Researcher: A cysteine sits amid the largely hydrophobic last strand of our target, the laminin G-like domain of mouse collagen alpha-1(XXIV).

The target sequence is: ISLRQPLTVLIGLQSFKVNNAFLFSIRNNNRLQFGVQLLPKKLIVHVGGKQTVTFNYSAHDERWHSFAITVDHHVISMFVECGKRHFSGETTSDVQTFDPHSVFTLGSINNSSAHFEGTVCQLEIMPS

The starting minibinder is: MPAIRPPNVRLVFSDDDVLELRARIQPDGRTRYVLRRRRGGRTVVLLADDDPQVAIEALAAAA

The predicted pose of the binder on its target:
């Protein structure tokens, strides 16, 4: 998989229970290059193998949630409420480009890990 | 292995390269998953299957 920055991720989901799970992951061998993790009252964006940005967001209320994540160099943003509100965080260094041989996994960090329990109705990853 | 039924997934590699997995509810209530890749003006169906695990694996292999 080869995705170029800046990029946008669109997610629509409904959670059945309180999760600690990845909605998707992009890994090169053991290096997690990009992933979005949903936790109780938090959403964590993993980038560049070891950098994270955390957003306070509660999605475990059995309602539909739609949000966007953008990655642009060292700035990671989350847009909620149809883009009417956004939050931003910075990494300590610019996020590296994705390795073209990275592996995409839906619903978990890898095939042997805990998986997201809920419905994802939409997952889009695109250049910004 | 997969905790969720695959959603509509759309991976846009460029204006001319899009990988898409779509779920279609059939008249009989079954869900059919269609994996397509559009390059330029051409679209190729890579897989169509009722098994969500097969569809998720095909998406990962194509991405």
């Amino acid at each position: 998989i080869s995705l170029r920055q800046p990029l946008t991720v669109l997610i629509g989901l409904q959670s059945f229970k309180v999760n600690n799970a990845f909605l998707f992951s992009i890994r090169n061998n053991n290096r997690l290059q990009f992933g979005v993790q949903l936790l109780p009252k938090k959403l964590i964006v993993h980038v560049g193998g070891k950098q994270t940005v955390t957003f306070n967001y509660s999605a475990h209320d059995e309602r539909w949630h739609s949000f966007a994540i953008t990655v642009d160099h060292h700035v990671i943003s989350m847009f909620v409420e149809c883009g009417k509100r956004h939050f931003s965080g910075e990494t300590t260094s610019d996020v590296q480009t994705f390795d073209p041989h990275s592996v995409f996994t839906l619903g978990s960090i890898n095939n042997s890990s805990a998986h997201f329990e809920g419905t994802v109705c939409q997952l889009e990853i695109m250049p910004s | 292995m997969p905790a969720i039924r695959p959603p509509n997934v759309r991976l846009v590699f460029s204006d001319d390269d899009v990988l898409e997995l779509r779920a279609r509810i059939q008249p009989d209530g079954r869900t059919r998953y269609v994996l397509r890749r559009r390059r330029g003006g051409r679209t190729v169906v890579l897989l169509a299957d009722d098994d969500p695990q097969v569809a998720i694996e095909a998406l990962a292999a194509a991405a």

How do they meet?

Modeller: Every structure and binding outcome here is predicted rather than measured. The binder's second strand pairs with that target strand, forming backbone hydrogen bonds to Cys121, Leu123 and Ile125. From the binder's helix, Leu59 rests against target Phe104.

Researcher: What does mutating the binder's Met1 to Val do?

Modeller: The variant is expected to be a comparable binder, so the start remains the working design. Neither side chain keeps hold of the target from this terminal loop.

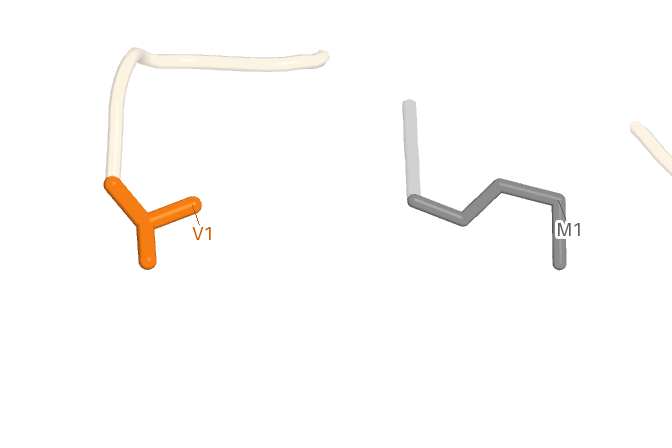
Met1 to Val, with the old binder overlaid on the new pose, the old side chain gray and the new orange; target residues, otherwise blue, are too distant to appear. The close-ups each come from a single predicted structure, whose polar contacts are dashed; the text counts only contacts that most of the models share.

Researcher: And Met1 to Asn together with Arg10 to Ile?

Modeller: Predicted binding is about the same, and neither is kept. Position 1 stays free. On the second strand, Ile10 gives up arginine's salt bridge to target Glu124 but still lies against that residue and retains the backbone bonds to Leu123 and Ile125.

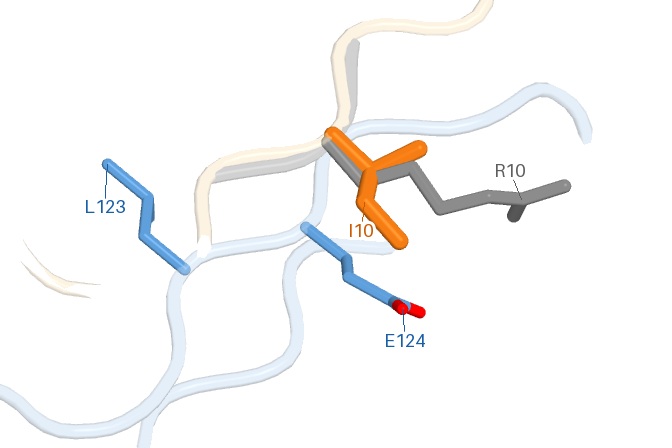
Arg10 to Ile beside target Leu123 and Glu124.

Researcher: What about Leu11 to Ile with Val12 to Pro?

Modeller: That is expected to be a far weaker binder, and both are dropped. In the working design, Leu11 touches target Ile125, while Val12 bonds to its backbone and contacts Met126 and Pro127. The variant cannot be placed reliably. Proline lacks an amide hydrogen and plausibly disrupts strand pairing, though neither mutation is tested alone.

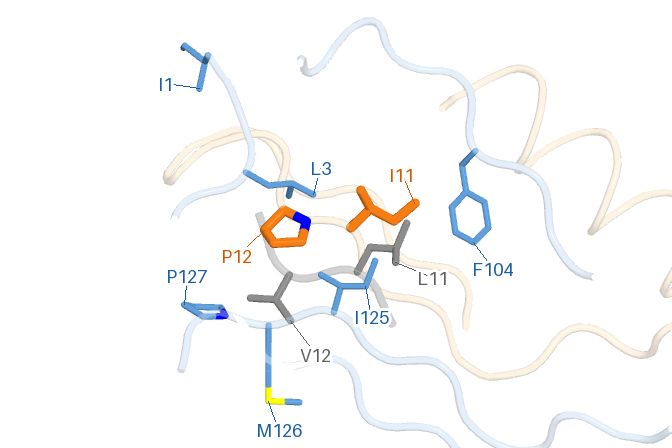
Leu11 to Ile and Val12 to Pro, with target residues including Ile125, Met126 and Pro127.

Researcher: How does Arg10 to Lys fare?

Modeller: It is expected to be neither a stronger nor a weaker binder, so arginine stays. Lysine preserves the backbone bonds and the contact with target Glu124, without the salt bridge. Together with the isoleucine result, this suggests the bridge is dispensable.

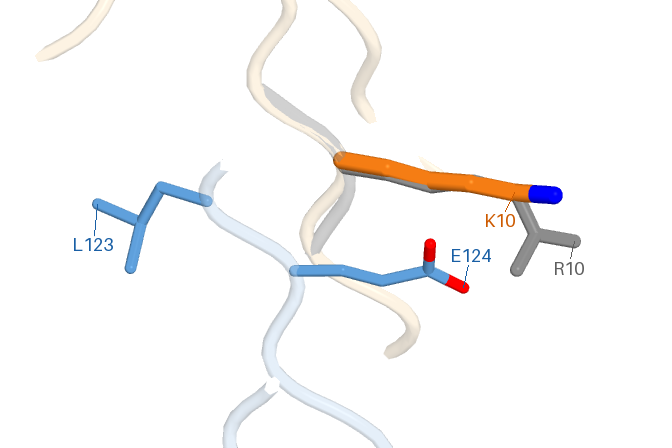
Arg10 to Lys next to target Leu123 and Glu124.

Researcher: Suppose we mutate Asn8 to Glu and Val9 to Lys.

Modeller: A weaker binder is expected, so the pair is set aside. Asn8 makes backbone bonds to target Cys121 and Leu123, and Val9 leans on Leu123; the variant's position on the target is uncertain. Putting a charge against that leucine may be costly, but either mutation could be responsible.

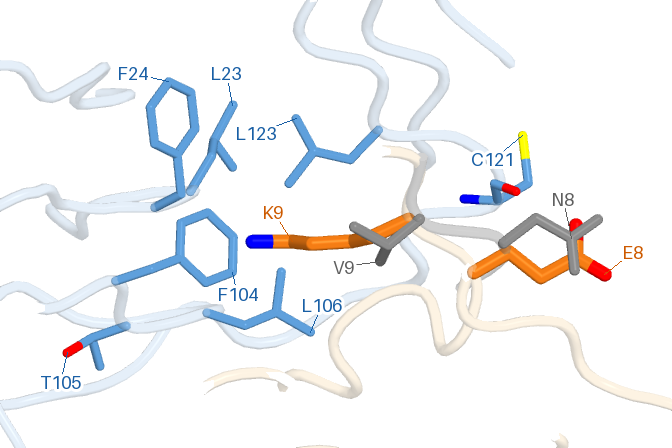
Asn8 to Glu and Val9 to Lys, overlaid on the earlier pose, near target Leu106, Cys121 and Leu123.

Researcher: What happens with Ala3 to Glu?

Modeller: The prediction is essentially unchanged, and alanine stays. This loop position has no lasting target contact with either residue. Binder Pro7 picks up target Gln122, to no apparent benefit.

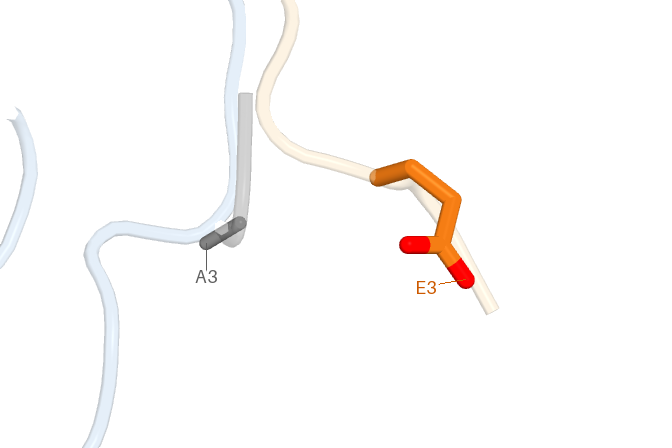
Ala3 to Glu, with the old binder overlaid on the new pose and no target residue in range.

Researcher: And Ala3 to Ser combined with Leu59 to Tyr?

Modeller: This variant is expected to be a much weaker binder and is discarded. Ala3 has no stable contact to lose, whereas Leu59 sits against target Phe104, and no dependable pose emerges after the mutations. The larger, more polar tyrosine may fit poorly there, although its effect is not separated from serine's.

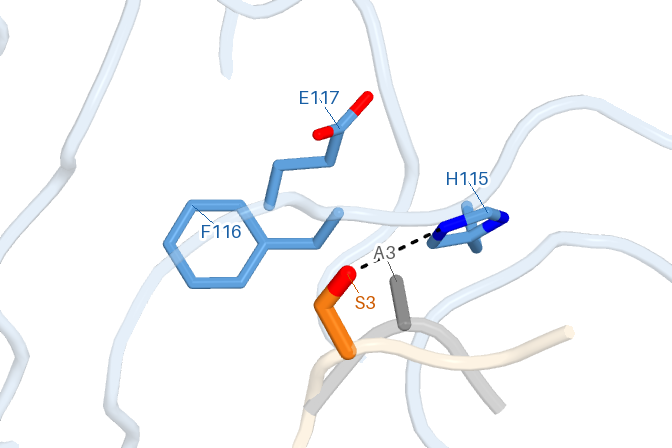
Ala3 to Ser near target His115, Phe116 and Glu117.

Researcher: What about Ala3 to Val?

Modeller: Expect a similar binder, with no change to the working design. Valine adds hydrophobic bulk but, like alanine, finds no steady partner on the target.

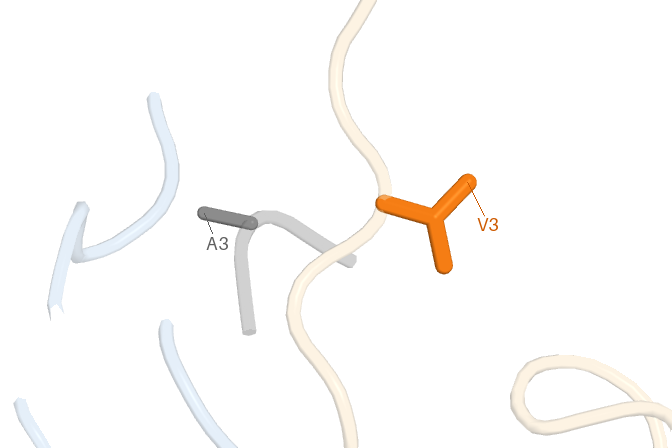
Ala3 to Val, with the old binder superposed on the new pose and no target residue near enough to draw.

Researcher: And Ala3 to Tyr?

Modeller: Modelled binding is again about level, so it is not adopted. The ring reaches farther than alanine but only grazes target Phe116, Glu117 and Gly118, apparently too lightly to matter.

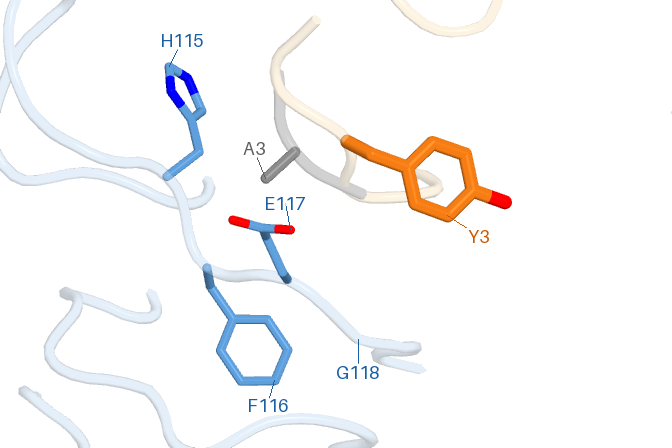
Ala3 to Tyr alongside target His115, Phe116, Glu117 and Gly118.

Researcher: How about Ala3 to Gln?

Modeller: It is expected to be an equivalent binder, and Ala3 remains. Glutamine can donate and accept hydrogen bonds, yet it engages the target no more consistently than alanine.

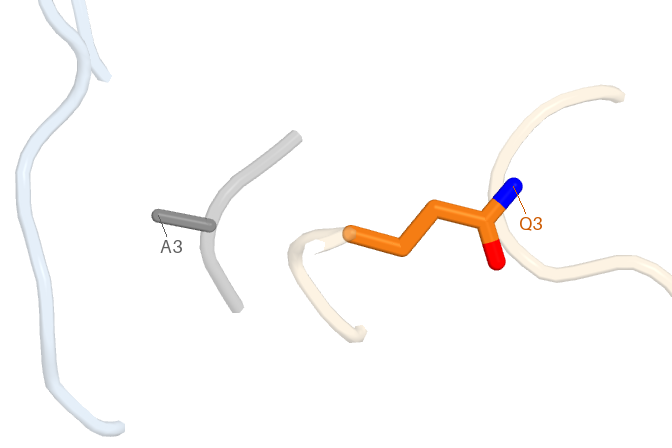
Ala3 to Gln, with the old binder overlaid on the new pose and no target residue nearby.

Researcher: What does Val12 to Lys do?

Modeller: No real change in binding is predicted, so valine stays. Lysine keeps the backbone bond to target Ile125 and the contacts with Met126 and Pro127. Its long hydrocarbon stem probably substitutes for valine.

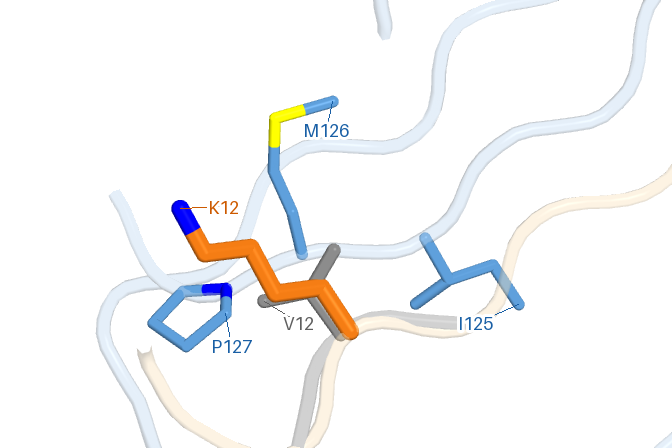
Val12 to Lys against target Ile125, Met126 and Pro127.

Researcher: And Ile4 to Leu, in the first strand?

Modeller: The expected result is a binder of similar strength, and isoleucine is retained. Ile4 rests on target Val120, while leucine merely brushes Phe116. The contacts do not explain why that loss is tolerated.

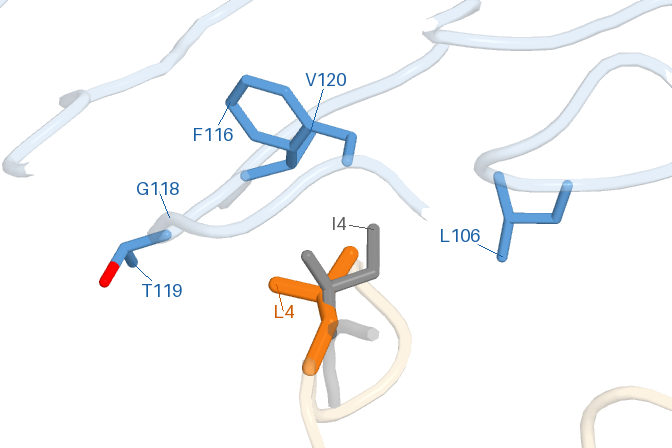
Ile4 to Leu, with target residues including Leu106, Phe116 and Val120.

Researcher: What about Met1 to Val with Gln26 to Leu?

Modeller: Predicted strength holds steady, and neither carries forward. Position 1 in the terminal loop and position 26 in the third strand lack persistent target contacts both before and after.

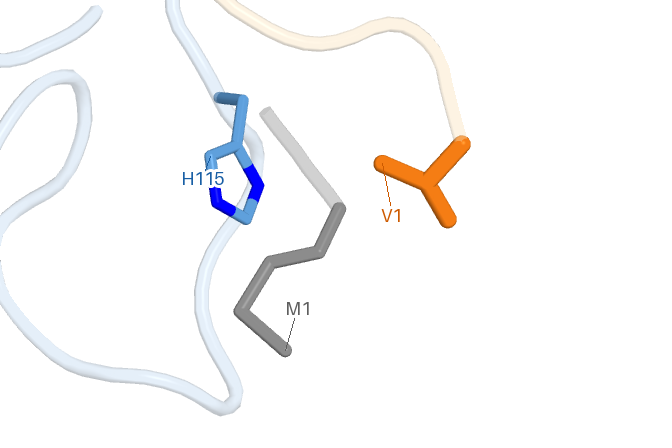
Met1 to Val near target His115, with the old binder overlaid on the new pose.

Researcher: How does Ala60 to Glu, in the helix, turn out?

Modeller: It is expected to be a stronger binder and becomes the working design. Alanine scarcely reaches target Phe104. Glutamate lies against Phe104 and Thr105 and hydrogen-bonds to the backbone of Leu106, while binder Ala63 also gains contact with Phe104. The longer side chain seems to supply both packing surface and an acceptor for a backbone amide.

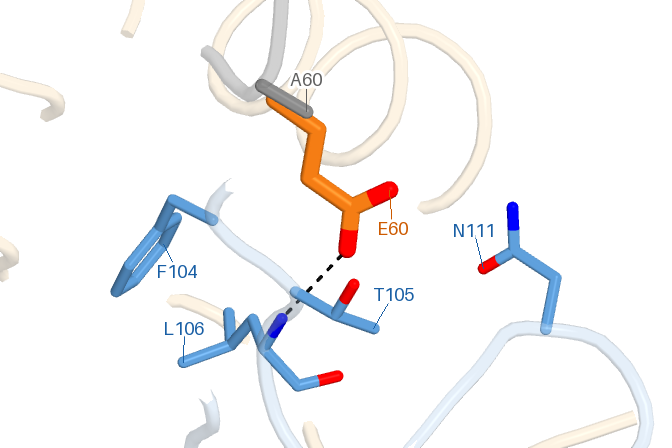
Ala60 to Glu with target Phe104, Thr105, Leu106 and Asn111.

Researcher: From there, what do Pro7 to Ala and Ala61 to Arg do?

Modeller: A far stronger binder is expected, and both join the working design. In its loop, Pro7 only touches target Val120 and Cys121; Ala7 keeps the Cys121 contact and forms a backbone hydrogen bond with Val120. Binder Arg5 now bonds to the backbone of target Gly118 and lies on Thr119, and binder Ile4 gains target Phe116.

Replacing proline supplies an amide hydrogen, which plausibly lets the strand pairing extend. Helix position 61 makes no sustained target contact either way, but arginine could contribute indirectly, so the credit belongs to the pair.

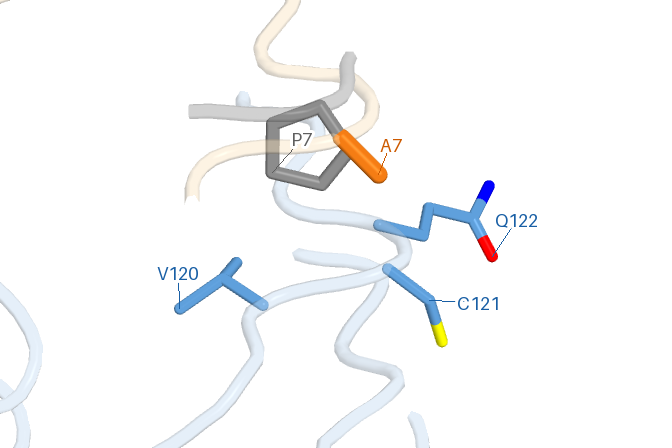
Pro7 to Ala beside target Val120, Cys121 and Gln122.

Researcher: And mutating that Ala7 to Met?

Modeller: This is expected to be a stronger binder still, so Met7 is carried forward. It has alanine's backbone bond to target Val120 and its contact with Cys121. Elsewhere, binder Val12 gains target Glu124 and binder Phe13 loses target Leu3. Methionine's flexible, nonpolar chain may cover the cysteine more fully, though the contacts alone do not settle it.

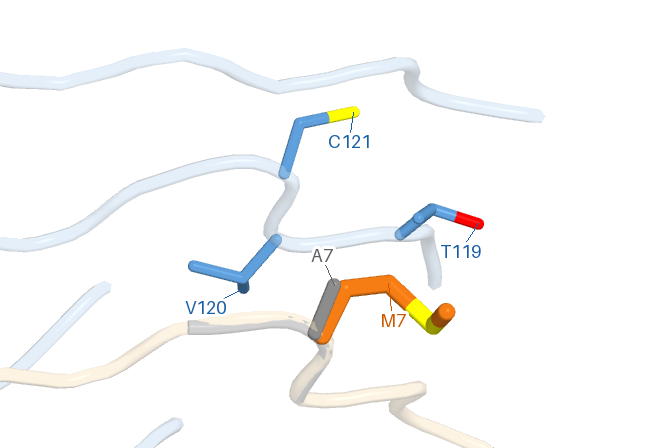
Ala7 to Met with target Thr119, Val120 and Cys121.

Researcher: What about Met7 to Thr?

Modeller: Threonine is expected to give a weaker binder, so methionine stays. Position 7 keeps the same links to target Val120 and Cys121. Binder Asn8 gains a backbone bond to Cys121, while binder Val12 loses target Glu124. Since alanine also trails methionine, side-chain reach may matter here.

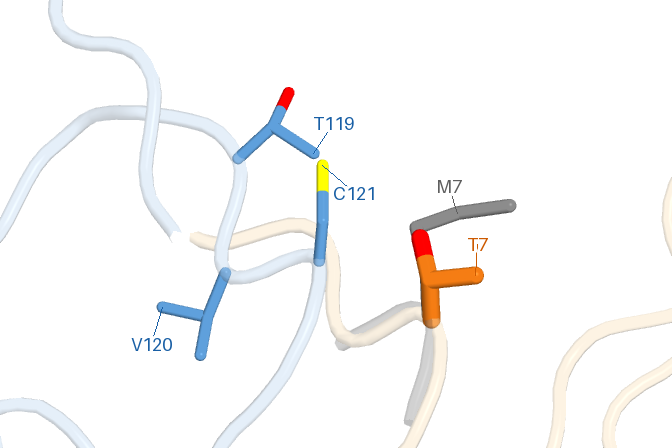
Met7 to Thr next to target Thr119, Val120 and Cys121.

Researcher: And Ile4 to Trp?

Modeller: The variant is expected to be a weaker binder and is not kept. Ile4 by now nestles among target Leu106, Phe116 and Val120. Tryptophan touches these and Gly107 too; binder Pro6 and Val9 gain target Leu106, and binder Phe13 regains target Leu3. The added contacts do not explain the decline, though the bulky ring may strain the fit.

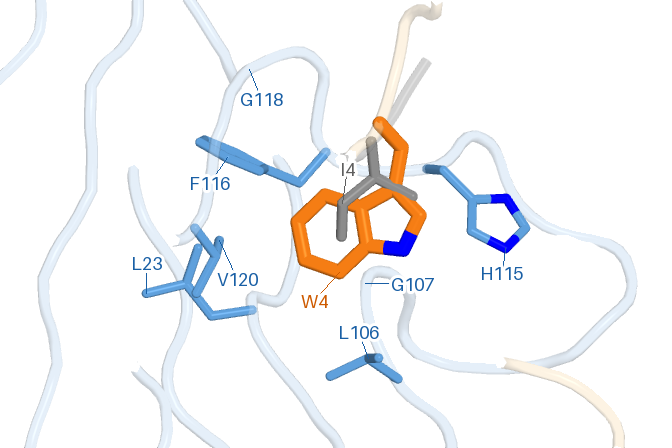
Ile4 to Trp among target residues including Leu106, Gly107, Phe116 and Val120.

Researcher: Which design comes out best overall?

Modeller: The one carrying Pro7 to Met, Ala60 to Glu and Ala61 to Arg. It is expected to be a far stronger binder than the start, and its interface is predicted with confidence.

Its sequence is: MPAIRPMNVRLVFSDDDVLELRARIQPDGRTRYVLRRRRGGRTVVLLADDDPQVAIEALERAA

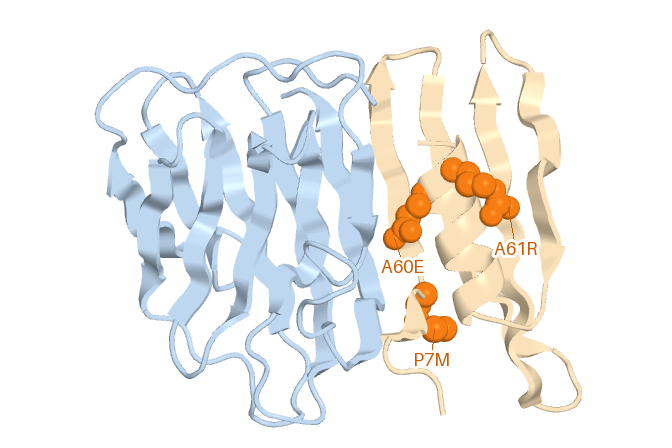
The whole final complex, with the target pale blue, the binder pale orange and side chains that differ from the start as orange spheres.

Researcher: So what does this target want from a binder?

Modeller: The predictions favor extended backbone pairing along target Gly118 to Ile125, carried by binder positions 3, 5, 7, 8, 10 and 12. At 7, they prefer a free backbone amide and a long nonpolar side chain, with methionine ahead of alanine and threonine. Positions 1, 3 and 10 tolerate varied side chains, and 12 accepts lysine, at least in the starting design.

Beside that pairing, they favor medium-sized hydrophobic residues: binder Ile4 among target Leu106, Phe116 and Val120, Val9 on target Leu123, and Leu11 and Leu59 on target Phe104. At 60, they favor glutamate, which reaches the target's Leu106 backbone.

They argue against tryptophan at 4. Less certainly, because the evidence comes from paired mutations, they also disfavor proline at 7 or 12, charges at 8 and 9, and tyrosine at 59.